User: The target is the F-box/LRR-repeat protein 15/At3g58940/PEG3-like LRR domain-containing protein from Brassicaceae, possibly a single domain of it.

Target sequence: MWIGIAYAHHVRELELNATSNNRETFRFPRSLYNCETLETLKLRAWVLVDVPSQACLKSLRTLHLHYVDYKDHSSFPNLLFGCPNLENLLLRHNQYYGQIFTIAVPSLRTLTIYDYNDGKDFVGYVINAPSLKYLNIHGFKALNCCLIENAPELVEANIDKSLR

Starting minibinder: NDDDNGMIIEIKLFLTPDDADKPDATVTLDLSSRKATLLLERPGAGGGRDVLEDAPIPADSDDDAILNEVLAELKRAVAAAYQ

Backbone model:
């Protein structure tokens, strides 16, 4: 099993960038959603996030999702549920995904969202992050569709209302 | 005339976080040509790099199999580096 190789060498950070000229996506390997040593995961561009319900990234503290595709509406919440110690989440979205992104992460300290999509009216974010200290939101549409349900420890919120 | 699969995947692996901003390994996969380039970056006095120019990608591989072969090549390269 090639995943055992990553464990033996203590892979701590993985960055994957896919570039496609025909709109095809590269499915991130399902076995890597169980890498116990991984502390930072950064996925960018033509990557398909297709997360099994039993994902387990126990050491993951930092997750960056830049312009990625999601297989279905359960993939995003399944990914977050699999990251019980996640501290930093960065989302960069530039298209309509047809879903509300629910960010329910008990350990989350910093949330950054770049969302410049001006498409459908019901694209939004629901934030339930009891440990959240820093919130950074960029993009006009993200301000209109963001509901903070629970963030009692919030220290700083930076909301950029400028159009890009 | 089957040249429309222009997908390039860049993978950067960080194994030993000793304050360097550089990855320990960079792999570039060109799925249309089925070629992989593995670049190993090792901490050292001169910041030396090892380059493995070509790694075979199995012809009948799906995306999981391709990435698993990349990890296998990385395992061999890392084992050589730590001997």
């Amino acid at each position: 099993m090639w995943i055992g190789i990553a464990y033996a060498h203590h892979v701590r950070e993985l960055e994957l960038n896919a570039t496609s000229n025909n709109r095809e996506t590269f499915r991130f390997p399902r076995s890597l959603y169980n890498c116990e040593t991984l502390e930072t995961l950064k996925l960018r561009a033509w990557v398909l996030v297709d997360v099994p319900s039993q994902a387990c990234l126990k050491s993951l503290r930092t997750l960056h999702l830049h312009y990625v595709d999601y297989k279905d509406h359960s993939s995003f919440p399944n990914l977050l549920f699999g990251c019980p110690n996640l501290e930093n989440l960065l989302l960069r979205h530039n298209q309509y995904y047809g879903q509300i992104f629910t960010i329910a992460v008990p350990s989350l300290r910093t949330l950054t969202i770049y969302d410049y999509n001006d498409g459908k009216d019901f694209v939004g974010y629901v934030i339930n992050a009891p440990s959240l200290k820093y919130l950074n939101i960029h993009g006009f549409k993200a301000l209109n569709c963001c509901l903070i349900e629970n963030a009692p420890e919030l220290v700083e919120a930076n909301i950029d209302k400028s159009l890009r | 005339n089957d040249d429309d699969n222009g997908m390039i995947i860049e993978i950067k692996l960080f194994l030993t976080p000793d304050d360097a901003d550089k990855p320990d390994a960079t792999v570039t996969l060109d799925l249309s040509s089925r070629k992989a380039t593995l670049l190993l970056e090792r901490p050292g006095a001169g910041g030396g790099r090892d380059v493995l120019e070509d790694a075979p990608i199995p012809a009948d591989s799906d995306d999981d199999a391709i990435l698993n072969e990349v990890l296998a090549e990385l395992k061999r390269a890392v084992a050589a580096a730590y001997q």

Reply: All structures and binding outcomes here are computer predictions, not measurements.

User: Is the binder substitution D4->E predicted to improve on the starting design?

Reply: No, the two come out roughly equal. D4 sits in a binder loop and only grazes the target's N21, while E4 makes a hydrogen bond involving backbone with the target's N22. That bond brings no clear gain, so the starting design remains the parent sequence.

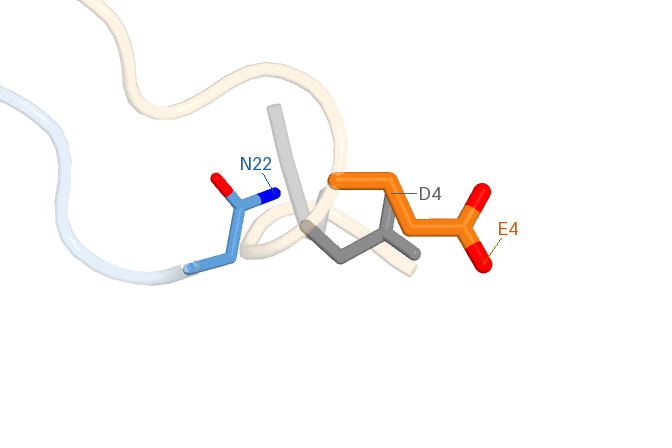
D4->E beside the target's N22, with the old side chain in gray, the new one in orange and the target in blue. These views use one predicted model apiece and draw its polar contacts as dashes; the text goes by what most predictions agree on, which may be fewer bonds.

User: Would L15->D with D64->N be a step backward?

Reply: Yes, predicted binding worsens. In the parent sequence, loop residue L15 rests against the target's V11, and D64 in the first helix forms a salt bridge with the target's R27. The variant cannot be placed reliably on the target. Putting a charge at a nonpolar contact or removing one from a salt bridge could each be responsible, and both substitutions are dropped.

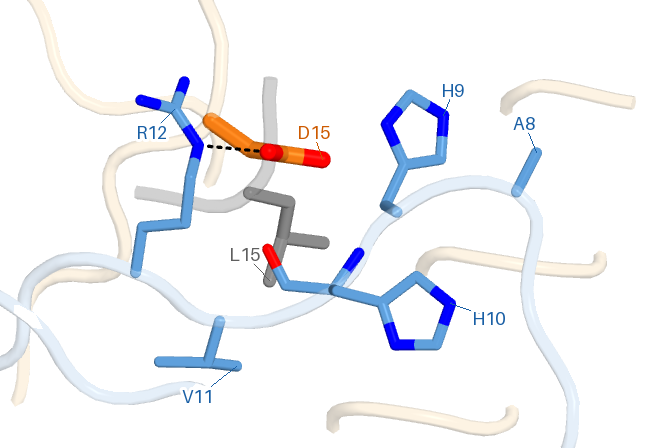
L15->D with the target's A8, H9, H10, V11 and R12.

User: Is I9->N expected to raise or reduce affinity?

Reply: It is expected to reduce it. I9, on the binder's first strand, lies against the target's L16 and F26, and with asparagine there is no dependable model of the complex. A polar amide probably suits these hydrophobic neighbours poorly, so I9 stays.

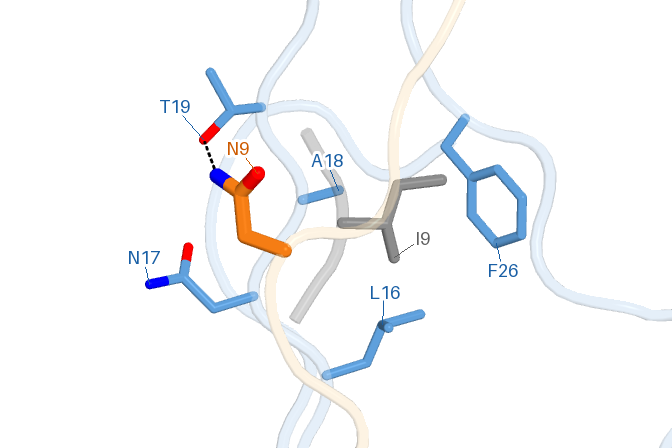
I9->N with target residues including L16, A18 and F26.

User: In what direction, if any, would K12->R move binding?

Reply: Predicted binding stays put. Either residue at this first-strand position pairs its backbone with that of the target's E15. Arginine adds a salt bridge to the same glutamate, but with no evident benefit, and the parent sequence is unchanged.

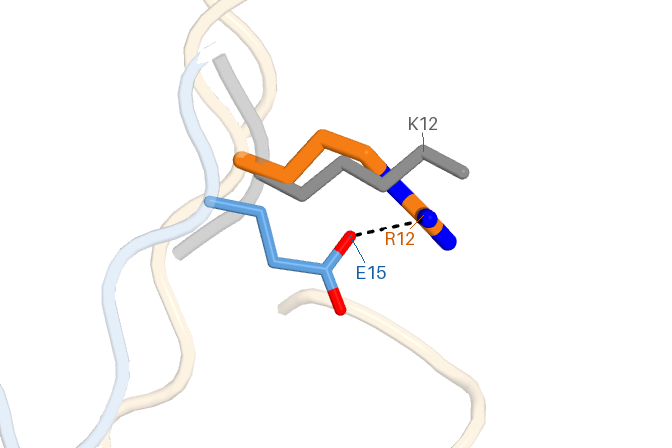
K12->R next to the target's E15.

User: Is N68->L predicted to be an improvement?

Reply: No, it is about level. N68, in the binder's first helix, brushes the target's W2 and S31, and leucine just skims the target's S31 and L32. It may bury too little surface for its hydrophobicity to count, and it is not kept.

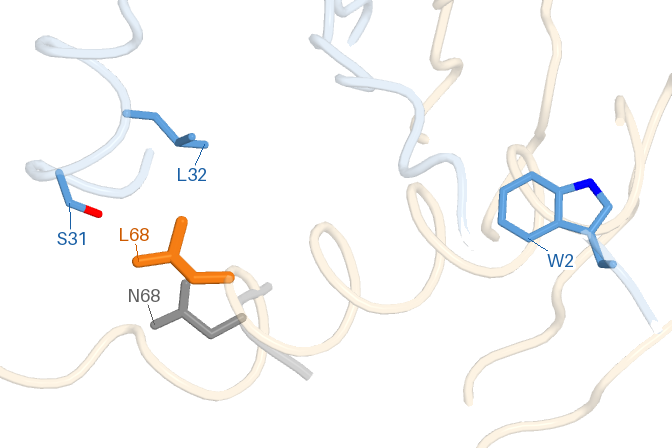
N68->L near the target's W2, S31 and L32.

User: Would P43->I with D50->I set the binder back?

Reply: No, it is a predicted step forward, and the pair enters the parent sequence. Neither loop position 43 nor position 50 on the fourth strand has a consistent target contact, before or after. Elsewhere, the binder's D63 now leans on the target's R27, while D64 loses its salt bridge to that arginine. These contacts do not explain the gain, which might come through the binder's own fold.

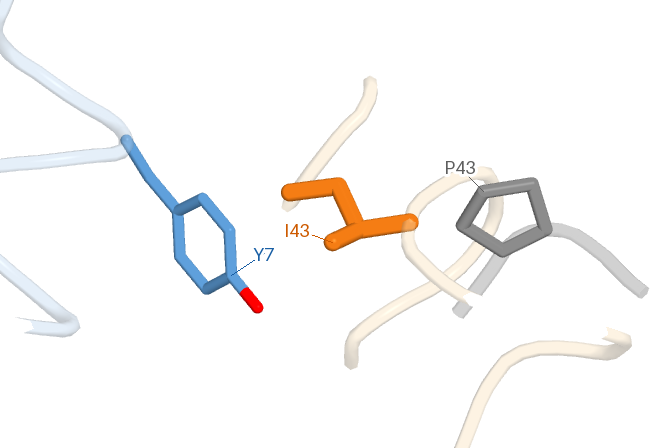
P43->I and the target's Y7, with the old binder laid onto the new pose.

User: Should F14->P with A72->G enhance affinity or lower it?

Reply: It is expected to lower it sharply. The binder's F14, on the first strand, makes backbone hydrogen bonds with the target's R12 and E13 and lies against the target's E13 and E15. Helix residue A72 has no regular target contact. The variant finds no convincing position and is discarded. Proline lacks the backbone NH used in strand pairing, and glycine tends to loosen helices, so either could contribute.

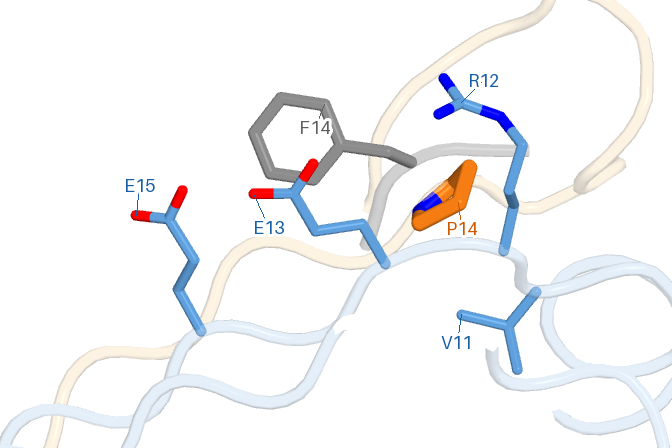
F14->P by the target's V11, R12, E13 and E15, with the variant laid onto the earlier design's pose.

User: Which way would F14->H with V78->I move binding?

Reply: Downward, in the prediction, so neither is kept. Histidine puts a smaller, more polar ring where F14 meets the target's E13 and E15, while isoleucine enlarges a helix residue with no persistent target contact in this parent sequence. The new complex is too uncertain to read, and this step cannot separate the two effects.

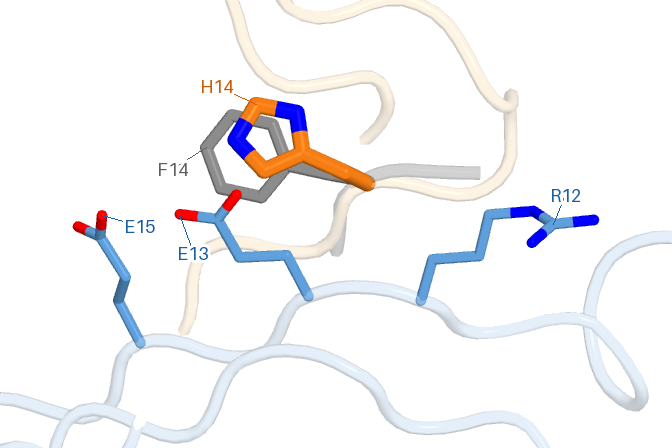
F14->H with the target's R12, E13 and E15.

User: Is S33->A predicted to do better than the parent sequence?

Reply: Yes, it is an improvement and is carried forward. Neither serine nor alanine at this loop position engages the target consistently, and the binder's D63 loses a hydrogen bond to the backbone of the target's R27. The contacts leave the gain unexplained.

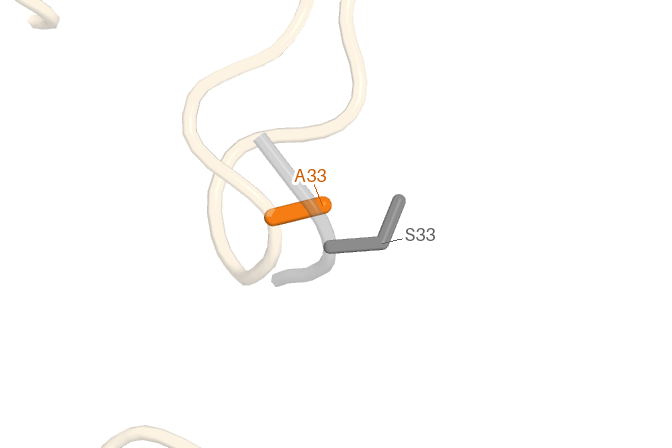
S33->A, with no target residue close enough to be drawn.

User: Would L13->Q with Y82->L be a setback?

Reply: Yes, modelled binding becomes far worse. The binder's L13, on the first strand, nestles against the target's L14, whereas helix residue Y82 has no stable target contact here. The variant has no trustworthy placement and is dropped. Making a hydrophobic contact polar is a plausible cause, though losing the tyrosine may also matter.

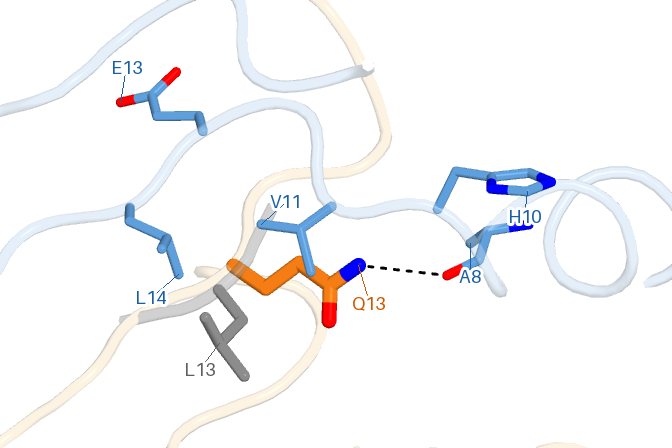
L13->Q among target residues including V11, E13 and L14.

User: Is F14->Y expected to strengthen or weaken binding?

Reply: It is expected to do neither. Tyrosine preserves the backbone bonds to the target's R12 and E13 and the packing against its E13 and E15, although the binder's N5 loses a hydrogen bond to the target's N22. The added hydroxyl seems tolerated without helping, so F14 stays.

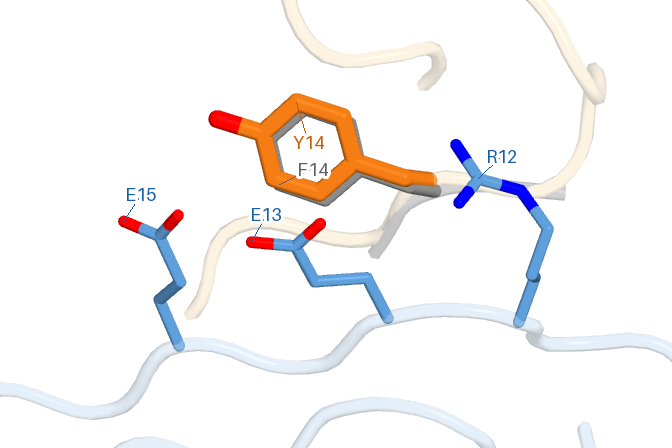
F14->Y beside the target's R12, E13 and E15.

User: Where, if anywhere, would D18->T take binding?

Reply: Predicted binding goes down, and D18 is retained. This loop aspartate lightly touches the target's R12, while threonine holds no lasting contact, and the bond from the binder's N5 to the target's N22 disappears. That bond also vanishes with F14->Y at no clear cost, so losing a negative charge near the arginine may be the better explanation.

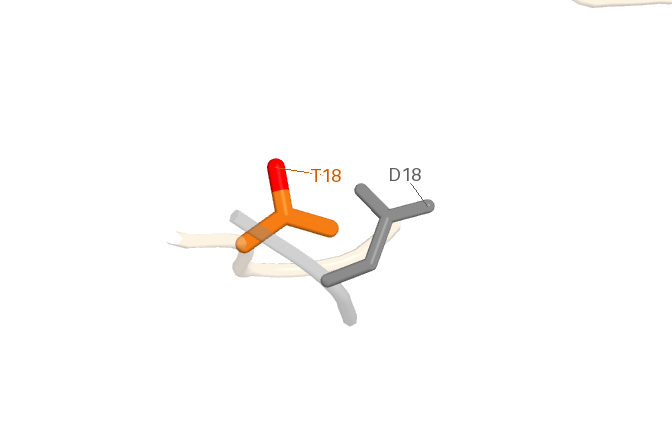
D18->T, with no target residue near enough to show.

User: Is E10->Y with K12->R predicted to improve on the parent sequence?

Reply: Yes, it is an improvement, and both are adopted. These first-strand positions keep their backbone bonds to the target's N17 and E15. The binder's Y10 adds packing against the target's T19, and its R12 adds a salt bridge to the target's E15. Elsewhere, binder I8 gains a hydrogen bond to target T19, binder L31 meets target F26, and binder N68 hydrogen-bonds to target S31. K12->R alone is neutral on an earlier parent sequence, which points to the tyrosine or to the combination.

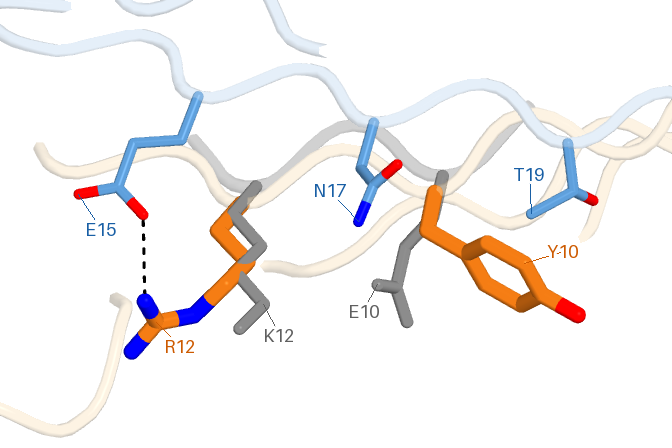
E10->Y and K12->R with the target's E15, N17 and T19.

User: Would I11->V be a step backward?

Reply: No, it is a computed step forward, and V11 joins the parent sequence. Both side chains sit against the target's L14 and L16 from the middle of the first strand. New contacts form between binder P17 and target R12 and between binder L67 and target F26, and binder D64 regains its salt bridge with target R27. Valine keeps the branched shape that suits a strand, and being one carbon smaller may let the surfaces settle closer.

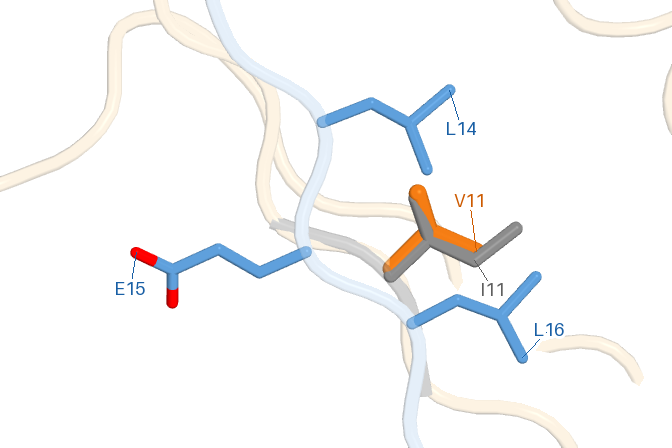
I11->V with the target's L14, E15 and L16.

User: Is Y10->E expected to enhance or reduce affinity?

Reply: It is expected to reduce it, so Y10 stays. The backbone bond to the target's N17 survives, but binder I8 loses a hydrogen bond to target T19, binder L15 leaves target H9, and binder L29 leaves target F26. Because the binder keeps R12, this reversal isolates a benefit from tyrosine. Its ring has no steady packing against the target's T19 in this parent sequence, so it may act by helping to seat the strand.

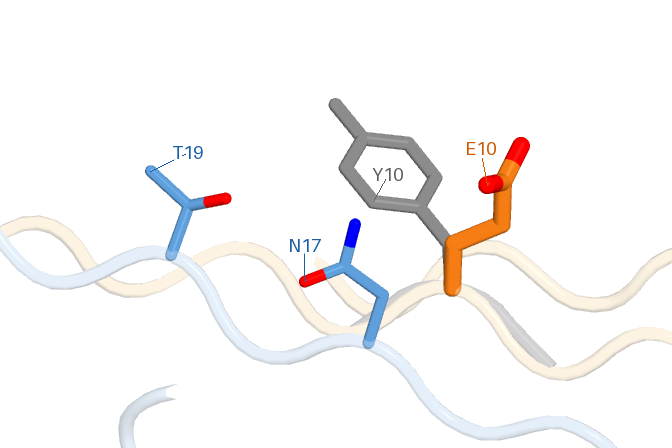
Y10->E near the target's N17 and T19.

User: In what direction would F14->R with K75->R move binding?

Reply: Steeply downward, by prediction, and both are rejected. Arginine replaces the ring that lies on the target's E13 and E15, while helix residue K75 has no regular target contact in the parent sequence. No reliable complex emerges. A positive charge near those glutamates may be a poor exchange for aromatic packing, though K75->R could share the blame.

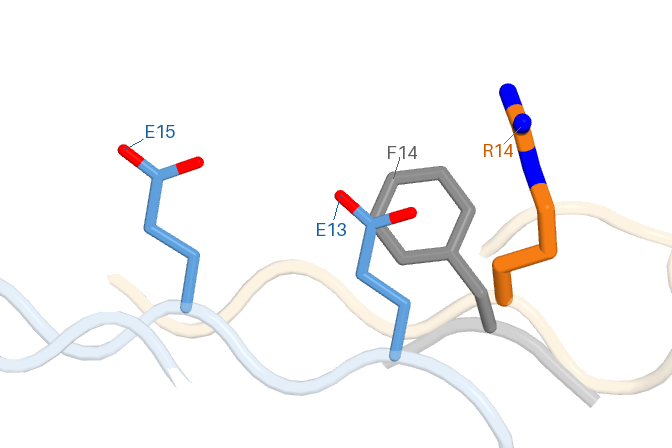
F14->R beside the target's E13 and E15.

User: Is V78->I alone predicted to be an improvement?

Reply: No, it is a step backward, and V78 stays. This helix valine rests on the target's H9, and isoleucine fails to hold that contact. Binder L29 also parts from target F26, and binder D62 loses a salt bridge with target R27. The extra bulk may shift the helix. It also means the earlier loss with F14->H and V78->I cannot be pinned on histidine.

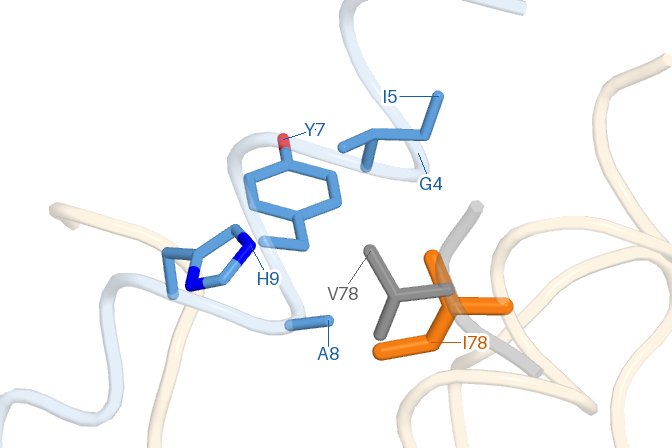
V78->I with target residues including I5, A8 and H9.

User: Would F14->L set this binder back?

Reply: Yes, predicted binding worsens greatly, so F14 is kept. Phenylalanine pairs with the backbone of the target's R12 and E13 and covers its E13 and E15, whereas the leucine variant has no credible docked position. Since tyrosine is tolerated, the site appears to need a broad aromatic ring rather than hydrophobicity alone.

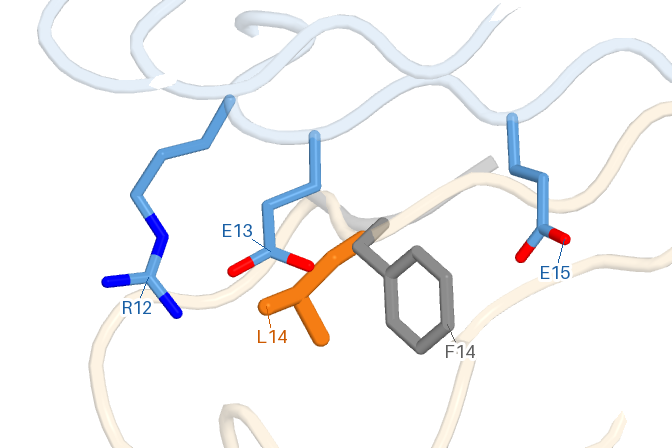
F14->L with the target's R12, E13 and E15.

User: Which design comes out best overall?

Reply: The one carrying E10->Y, I11->V, K12->R, S33->A, P43->I and D50->I. It is predicted to bind far better than the start, and its interface is modelled with confidence.

Final sequence: NDDDNGMIIYVRLFLTPDDADKPDATVTLDLSARKATLLLERIGAGGGRIVLEDAPIPADSDDDAILNEVLAELKRAVAAAYQ

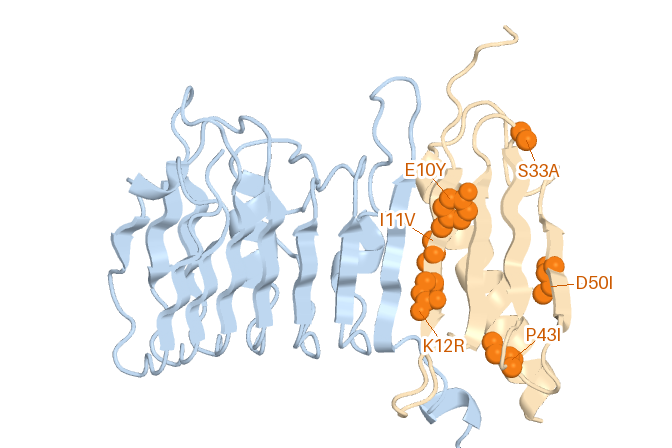
The whole final complex, with the target in pale blue, the binder in pale orange and the side chains that differ from the start as orange spheres.

User: What does this target want from a binder?

Reply: The predictions favor a strand that pairs with the target's own, using the backbone of binder positions 8, 10, 12 and 14 along the target's stretch from T19 to R12. Between those positions, hydrophobic I9, V11 and L13 cover the target's L14, L16, A18 and F26, with valine preferred to isoleucine at 11. On the strand's other face, they favor phenylalanine or tyrosine at 14 and tyrosine over glutamate at 10. Arginine at 12 reaches the target's E15, though it shows no gain alone.

Around the strand, the binder's M7, L29, L31 and L67 gather on the target's F26, while its L15, V78 and Y82 meet the target's H9. The binder's acidic D62 and D64 pair with the target's R27, and aspartate is preferred to threonine at binder position 18. The binder's A33 and its I43 and I50 pair are also favored, without steady target contacts of their own.

The predictions argue against asparagine at 9, leucine at 14 and isoleucine at 78. Polar residues at 13 or 15, and proline, histidine or arginine at 14, also look risky, although that evidence comes only from paired substitutions.